# Nanobody variants against an XRE-family antidote protein

A helical phenylalanine marked the site, forming a nonpolar patch with a nearby leucine and alanines. It belonged to the target, a bacterial plasmid maintenance system antidote protein of the XRE family, and the binder was a 126-residue nanobody (VHH). All structures and binding effects here were computed, not measured, and may be mistaken.

Target sequence: MLMHNPPHPGTVLREYLRDADVTSFAGKIGVARTTLSRLLHGHTGVSAPMALRLSAALGTSAMLWMNLQVQFDLWQAIQAEKAARKKARAAAPSRVATKKAKPKRSPTYAKAA

Starting nanobody: EVQLVESGGGVVQPGGSLRLSCAASGFTISTNTMYWYRQAAGIERELIASIFLLDIELYVKSVKGRFTISRDNSENTMYLQMNSLRAEDTGLYYCAKREPYSGYNPYYYFRGRLYWGQGTLVTVSS

Computed backbone of the complex, before any changes:
């Protein structure tokens, strides 16, 4: 099921870490501090290797992190597709030619608009 | 039923030491993320230490180097060893565990609820 406007996985990870030292956590799970910081700020996503490291450290499933990433990515893609369709619809030619042609089946757009 | 019972609080002079205990029932402490929080009068509860799986222990800056979180899996008990205590460490100390969530809606799980104990009072005064 697709979540509406899901948080970035980094937001969820922040809830686990709260105010604890990010540099220490990065070291303990074996990643660069900058890699973890970018994830926490939403600049990068959770990869499968990162999901495994997070699950081992936090006691979650790795699938939890992968599902968070999928939910976020799919939502972003759906919003982008909606925007593209709205733009295309706004640019579409309007309707039937004004010229009255007997059997002149001017290209008319689908249904009555 | 999840229950957390803190103990070991008391009155201690500055520079002293105290060890708090958090006895857990209804779940296994070793497979859960656990926290210590404290609350001074007129202030919101603040995180002070966390223990994760793989013996990962994290601290906030104000207690790092002075406090040590640990657990004894055979007693299903978490501890907070507090050394070099200061007047500003005075407060009510709580242990906490995250509420389990069975769904795949991580937003609810991670914004979530913590199970709390009733707290144990630590007073640091000369």
């Amino acid at each position: 099921m697709l979540m509406h406007n899901p948080p970035h996985p980094g937001t969820v990870l922040r809830e686990y870490l709260r105010d604890a030292d990010v540099t220490s956590f990065a070291g303990k799970i074996g990643v660069a501090r900058t890699t973890l910081s970018r994830l926490l700020h939403g600049h990068t996503g959770v990869s499968a290797p990162m999901a495994l490291r997070l699950s081992a450290a936090l006691g979650t499933s790795a699938m939890l992190w992968m599902n968070l990433q999928v939910q976020f990515d799919l939502w972003q893609a759906i919003q982008a597709e909606k925007a593209a369709r709205k733009k295309a619809r706004a640019a579409a030619p309007s309707r039937v030619a004004t010229k009255k042609a007997k059997p002149k089946r001017s290209p008319t757009y689908a249904k009555a608009a | 039923e999840v229950q957390l019972v803190e103990s070991g609080g008391g009155v201690v002079q500055p520079g002293g030491s105290l060890r708090l205990s958090c006895a857990a029932s209804g779940f296994t402490i070793s497979t859960n993320t656990m926290y210590w929080y404290r609350q001074a009068a007129g202030i919101e509860r603040e995180l002070i230490a966390s223990i994760f799986l793989l013996d990962i222990e994290l601290y906030v800056k104000s207690v790092k180097g002075r406090f040590t979180i640990s657990r004894d899996n055979s007693e299903n008990t978490m501890y907070l060893q507090m050394n070099s205590l200061r007047a500003e460490d005075t407060g009510l100390y709580y242990c906490a565990k995250r509420e389990p969530y069975s769904g795949y809606n991580p937003y609810y799980y991670f914004r979530g609820r913590l199970y709390w104990g009733q707290g144990t009072l630590v007073t640091v005064s000369s």

Numbering ran sequentially along each chain, without an antibody scheme. In the starting model, the binder's CDR2 covered the patch around target Phe25, Ala57 and Leu58. CDR1 hydrogen-bonded to the target backbone, and CDR3 lay against target Val12, Glu15 and Tyr16. Each step was built on and compared with the parent, meaning the best design up to that point.

## 1. F52R

What F52R did, in the prediction, was sharply reduce binding. In the parent, CDR2 residue Phe52 rested against target Phe25 and Leu58, whereas the arginine variant could not be placed reliably. A charged group probably suited this nonpolar patch poorly, since burying it costs hydration. The change was dropped.

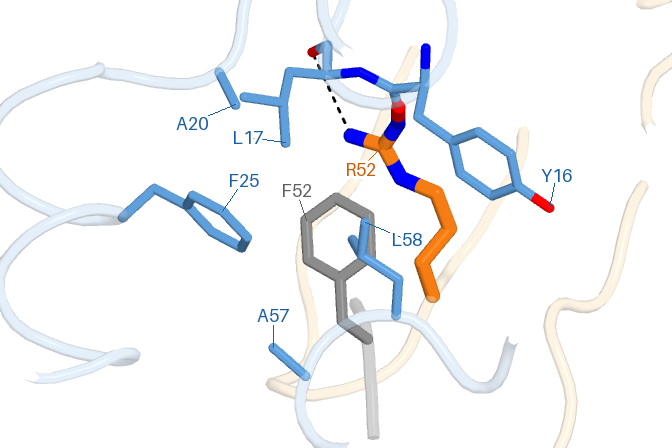
Close-up of F52R, with the old side chain in gray, the new one in orange and target residues, including Leu17, Phe25 and Leu58, in blue. Throughout, dashed lines are the polar contacts of just the one model drawn; the description keeps to bonds found in a majority of the models.

## 2. F52E and F110H

The variant with F52E and F110H showed a large loss in predicted affinity. Binder Phe52 had covered target Phe25 and Leu58, and Phe110 in CDR3 had leaned on target Val12 and Glu15. No dependable complex emerged with these rings replaced by more polar groups. Lost nonpolar packing was a plausible cause, though the share of each change was unknown. The parent stayed.

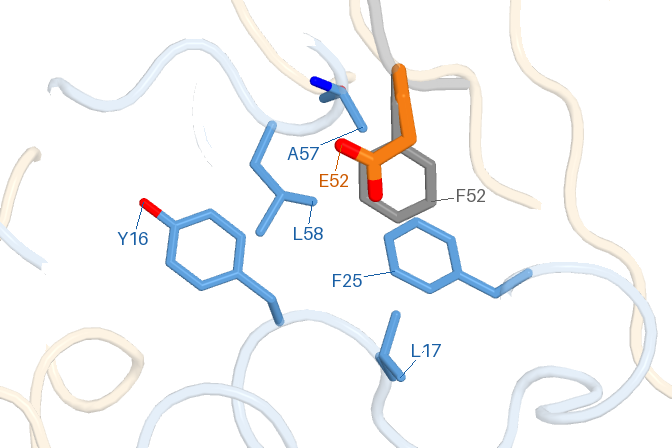
F52E, with the variant laid onto the parent's pose near target Tyr16, Leu17, Phe25, Ala57 and Leu58.

## 3. L54F and R111Y

Carrying L54F and R111Y, the binder was predicted to underperform the parent. Leu54 in CDR2 had sat against target Ala56, while Arg111 in CDR3 had only grazed target Glu15. The variant's binding geometry was uncertain. Either new ring may have fitted badly, or the lost positive charge may have mattered, but the pair could not distinguish these possibilities. Neither change was kept.

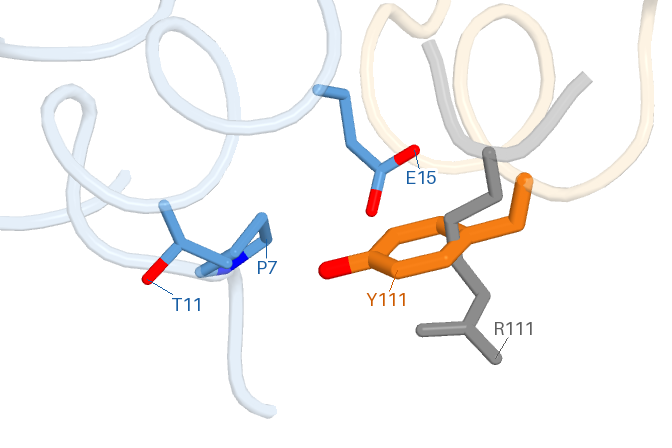
R111Y beside target Pro7, Thr11 and Glu15.

## 4. Y109A

Predicted binding placed Y109A below the parent. Tyr109 in CDR3 had made no consistent contact with the target, and the alanine variant gave no trustworthy pose, so the contacts did not explain the result. The ring may have helped support the loop's shape. Tyrosine was retained.

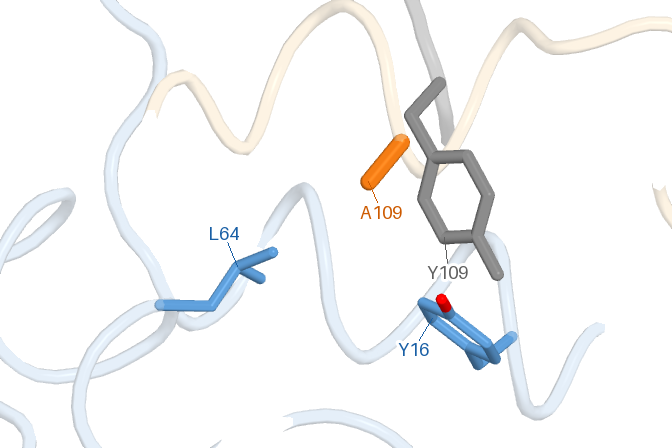
Y109A, shown with target Tyr16 and Leu64.

## 5. L54W

With L54W, binding was expected to fall steeply relative to the parent. Binder Leu54 had met the small, helical Ala56 of the target, and with tryptophan the nanobody had no well-defined placement. Alanine lets a partner come close to the helix backbone, so a large, rigid indole may have been hard to accommodate. That reading also fitted step 3, although phenylalanine was not tested alone. Leucine stayed.

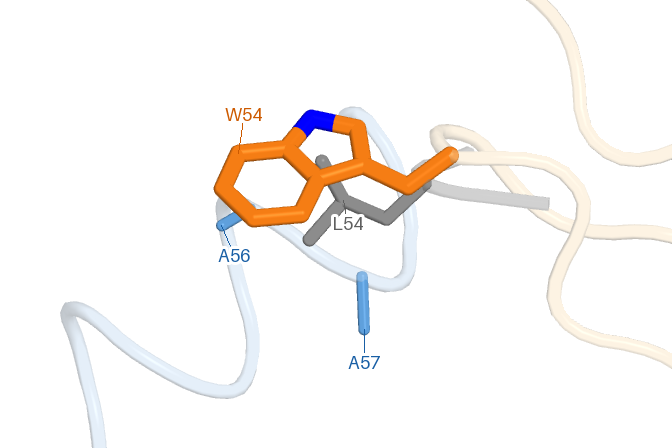
L54W, with the variant overlaid on the parent's pose next to target Ala56 and Ala57.

## 6. P106N

The modelled effect of P106N was to weaken binding. Pro106 in CDR3 had lightly brushed target Met3 and Leu68, and the new contacts could not be read with confidence. A polar amide was probably a poor match for these greasy neighbours, and the loop may also have loosened. The change was set aside.

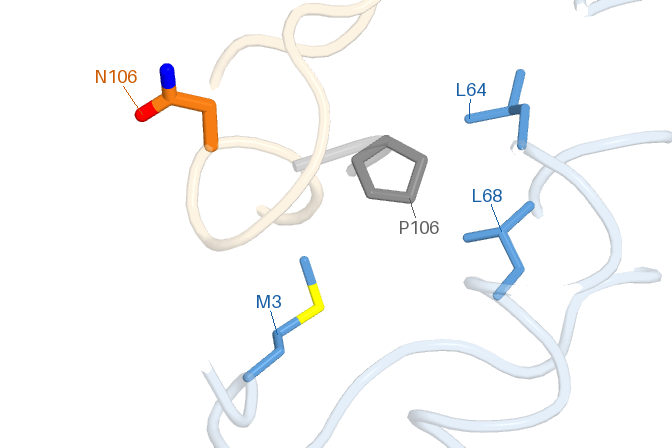
P106N, with the variant placed on the parent's pose near target Met3, Leu64 and Leu68.

## 7. G103D

G103D brought a gain in computed affinity. Gly103 in CDR3 had lacked any stable contact with the target. Aspartate hydrogen-bonded to target Ser61 and lay against Leu64, while its backbone bonded to target Asn67. Further along the loop, binder Tyr109 came to rest on target Met3 and Pro7.

The benefit may have come from the new polar contacts, from restraining a flexible glycine position, or from both. This variant became the parent.

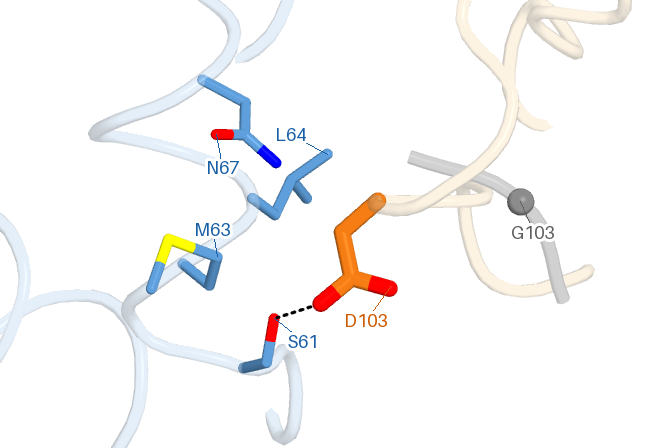
G103D among target Ser61, Met63, Leu64 and Asn67, with the old binder laid onto the new pose.

## 8. Y101L

The binder bearing Y101L fell short of the parent in predicted binding. Tyr101 in CDR3 had nestled among target Val12, Tyr16 and Leu64, whereas leucine made no lasting contact. Binder Phe110 picked up packing against target Val12, but the hydrogen bonds from binder Tyr37 to target Arg18 and from the binder's Asp103 backbone to target Asn67 disappeared. Hydrophobicity alone was apparently insufficient, and the ring's reach and flat face probably helped bridge the target helices. Tyr101 was kept.

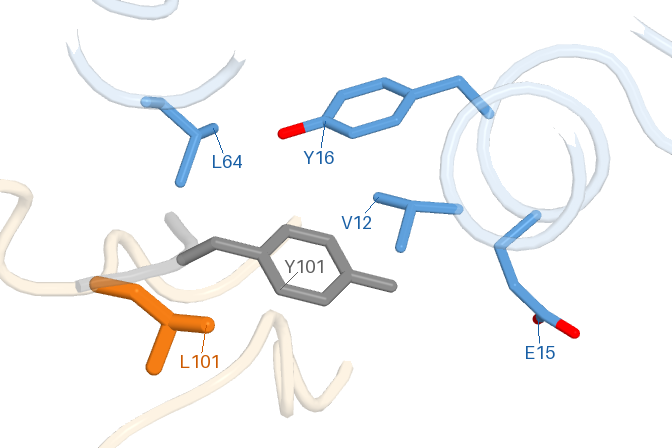
Y101L with target Val12, Glu15, Tyr16 and Leu64.

## 9. D103P

The calculation ranked D103P beneath the parent for binding. Binder Asp103 had engaged target Ser61, Leu64 and Asn67, and proline maintained none of those contacts. Proline has neither a polar side chain nor a backbone NH, and its ring restricts the chain, so it may have both removed bonding groups and redirected the loop. Aspartate remained.

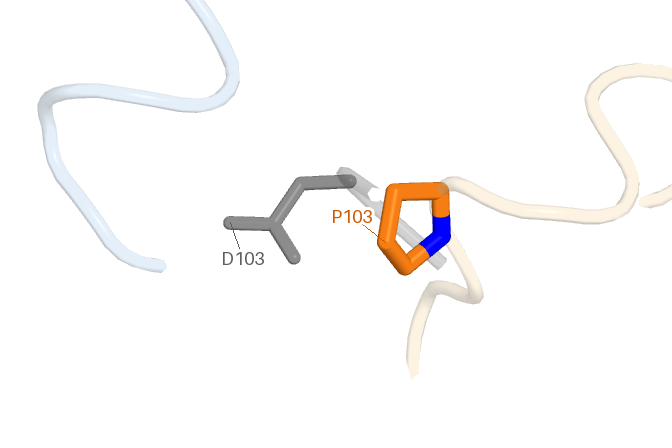
D103P, with the old binder laid onto the new pose and no target residue drawn.

## 10. Y35F and Y107L

Once Y35F and Y107L were introduced, binding was expected to decrease greatly. Tyr35 in CDR1 had hydrogen-bonded to the backbone of target Tyr16, but phenylalanine, lacking the hydroxyl, merely skimmed target Tyr16 and Arg18. In CDR3, Tyr107 had hardly reached target Met1, and leucine settled against target Met3 and Pro7 instead.

Elsewhere, binder Tyr101 lost its packing with target Val12, as did binder Asp103 with target Leu64. The missing hydrogen bond was a reasonable suspect, but the changes were not separated. Both were discarded.

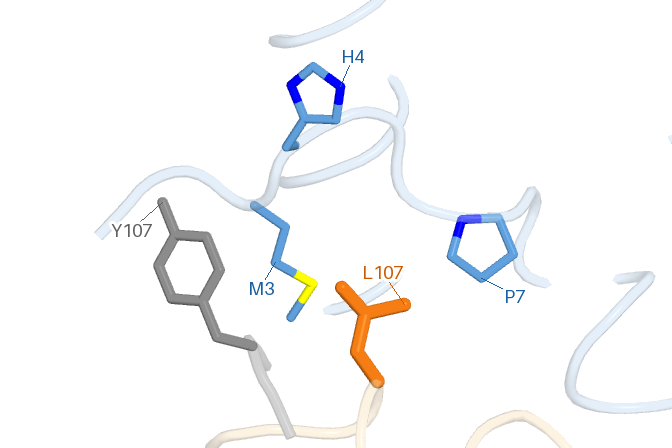
Y107L near target Met3, His4 and Pro7, with the old binder overlaid on the new pose.

## 11. Y35M

What Y35M did was cut predicted binding severely. Methionine could not supply the hydroxyl that had linked binder Tyr35 to the backbone of target Tyr16, and the variant found no reliable position. Phenylalanine and methionine both lacked that group, which suggested that the site favored a hydrogen-bond donor held out on a rigid ring. The parent was unchanged.

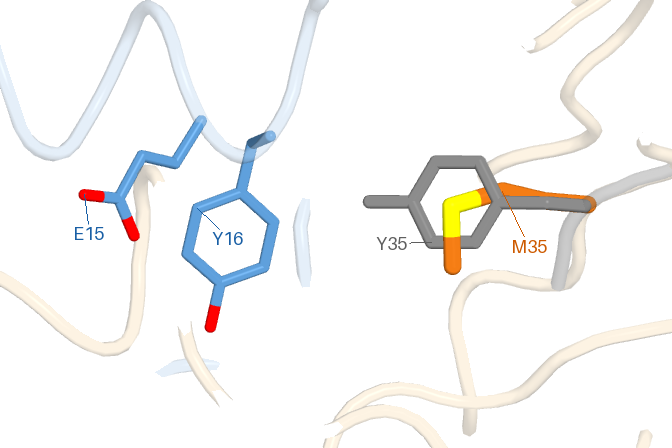
Y35M, with the variant laid onto the parent's pose beside target Glu15 and Tyr16.

## 12. F52D

For F52D, the computed result was a large loss in affinity. In this parent, binder Phe52 was packed among target Leu17, Phe25 and Leu58, while the aspartate variant yielded no convincing complex. Arginine had fared similarly, so the likely problem was exchanging a nonpolar ring for a charge of either sign. Phe52 stayed.

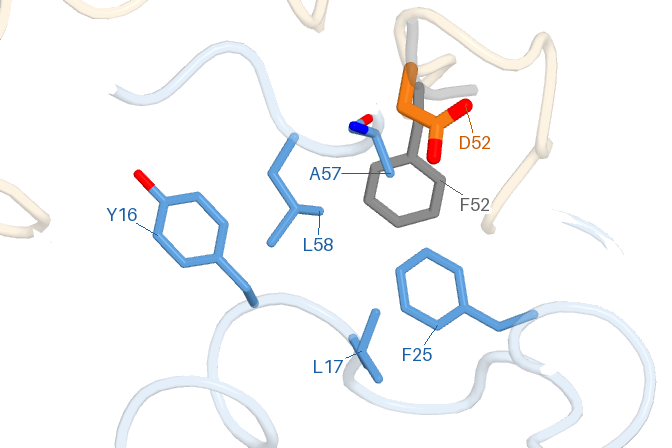
F52D facing target Tyr16, Leu17, Phe25, Ala57 and Leu58.

## 13. P106L and G112D

With P106L and G112D, both in CDR3, the binder was predicted to outperform the parent. Pro106 had by now been lying against target Met1 and Met3, and leucine contacted target Met3, Leu64 and Leu68. Binder Gly112 had had no regular partner, whereas aspartate formed a salt bridge with target Arg18.

The backbone of binder Tyr101 also gained a hydrogen bond to target Tyr16. In exchange, binder Thr33 lost its bond to the backbone of target Leu58, and binder Asp103 lost its bond to target Ser61 and its backbone bond to Asn67. The new packing and charge pairing plausibly outweighed these losses, though neither change could be credited alone. Both were carried forward.

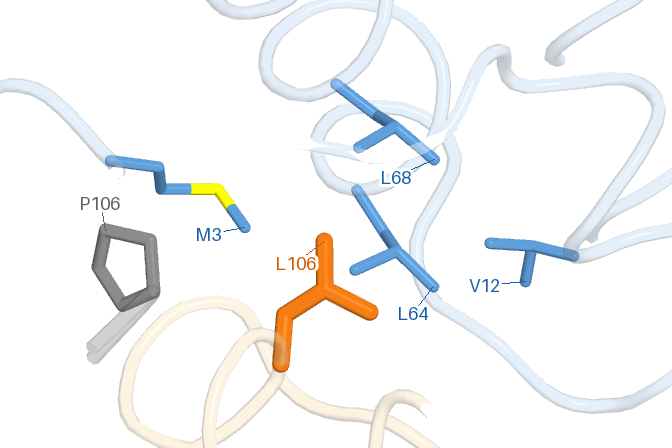
P106L with target Met3, Val12, Leu64 and Leu68, the old binder laid onto the new pose.

## 14. T33P

Modelled binding put T33P above the parent. Thr33 in CDR1, by then without its hydrogen bond, had made only glancing contact with target Tyr16 and Leu58. Proline packed against both. Its compact nonpolar ring probably suited these side chains better than a hydroxyl did, and it may have stiffened the loop as well. The variant became the new parent.

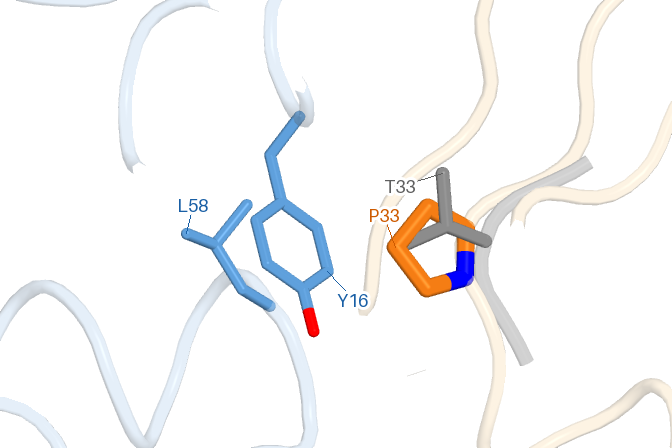
T33P next to target Tyr16 and Leu58.

## 15. L53P and D112G

With L53P and D112G in place, binding was expected to drop far below that of the parent. Leu53 in CDR2 had formed a backbone-to-backbone hydrogen bond with target Ala57 and lain along target Ala57, Leu58 and Gly59. Proline, which has no amide hydrogen to donate, still touched Ala57 and Leu58 but lost the bond and the Gly59 contact. Glycine at binder position 112 gave up the salt bridge to target Arg18, along with a close, like-charged contact with Glu15.

New salt bridges joined binder Lys64 to target Asp21 and binder Arg111 to target Glu15. However, binder Pro33, Tyr35 and Phe52 lost packing with target Leu58, Arg18 and Phe25, respectively. The core of the interface seemed to have loosened, and either change could have contributed. Neither was kept.

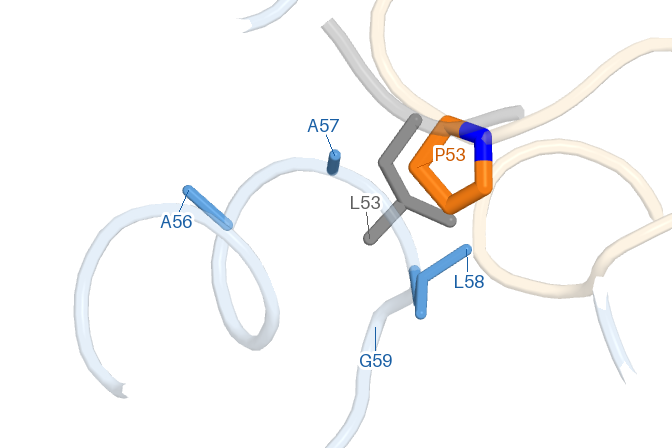
L53P alongside target Ala56, Ala57, Leu58 and Gly59.

## 16. L58R

The predicted effect of L58R was to reduce binding heavily. The binder's own Leu58, in CDR2, had fitted against target Ala20, Ser24 and Phe25, and no secure pose was found with arginine. A long, charged side chain probably sat poorly on this largely nonpolar surface, and nearby target Lys28 may have repelled it. The parent was retained.

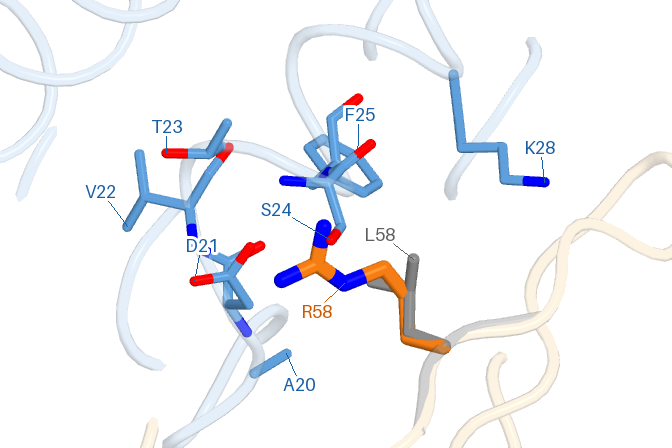
L58R, with the variant laid onto the parent's pose near target Ala20, Asp21, Ser24, Phe25 and Lys28.

## The resulting design and the target's preferences

The best design overall was the variant from step 14, carrying T33P, G103D, P106L and G112D. Its predicted binding was far better than that of the start, and its interface was modelled with confidence.

Final sequence: EVQLVESGGGVVQPGGSLRLSCAASGFTISTNPMYWYRQAAGIERELIASIFLLDIELYVKSVKGRFTISRDNSENTMYLQMNSLRAEDTGLYYCAKREPYSDYNLYYYFRDRLYWGQGTLVTVSS

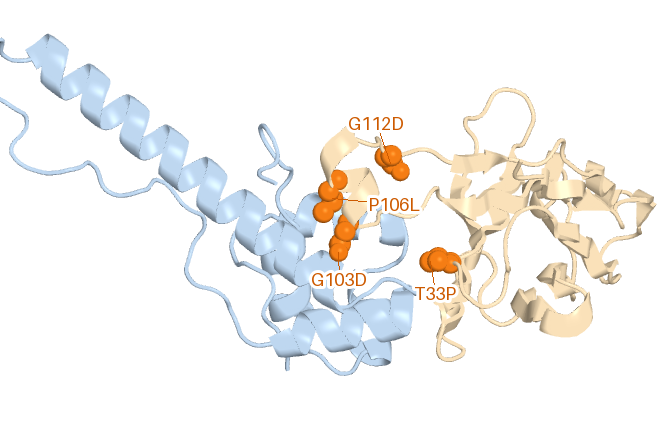
The whole final complex, with the target in pale blue, the binder in pale orange and the side chains that differ from the start as orange spheres.

The predictions favored a nonpolar CDR2. Binder Phe52 covered target Leu17, Phe25 and Leu58, while leucines at binder positions 54 and 58 met target Ala56 and the surface around Phe25, respectively. Binder Leu53 supplied a backbone able to bond with target Ala57. In CDR1, they favored a compact Pro33 against target Tyr16 and Leu58, and Tyr35 with its hydroxyl on the backbone of target Tyr16.

In CDR3, the models preferred an aromatic Tyr101 across target Val12, Tyr16 and Leu64, and a small polar Asp103, which in the final complex hydrogen-bonded to target Asn67. An aliphatic Leu106 against target Met3, Leu64 and Leu68 and an acidic Asp112 opposite target Arg18 were favored as a pair.

The predictions argued against charge at binder position 52, arginine at 58, a bulky ring at 54, a polar amide at 106 and proline at 103, as well as proline at 53 combined with loss of Asp112. They also disfavored trading the tyrosines at 35, 101 and 109 for smaller nonpolar residues, even though Tyr109 showed no consistent target contact when it was changed.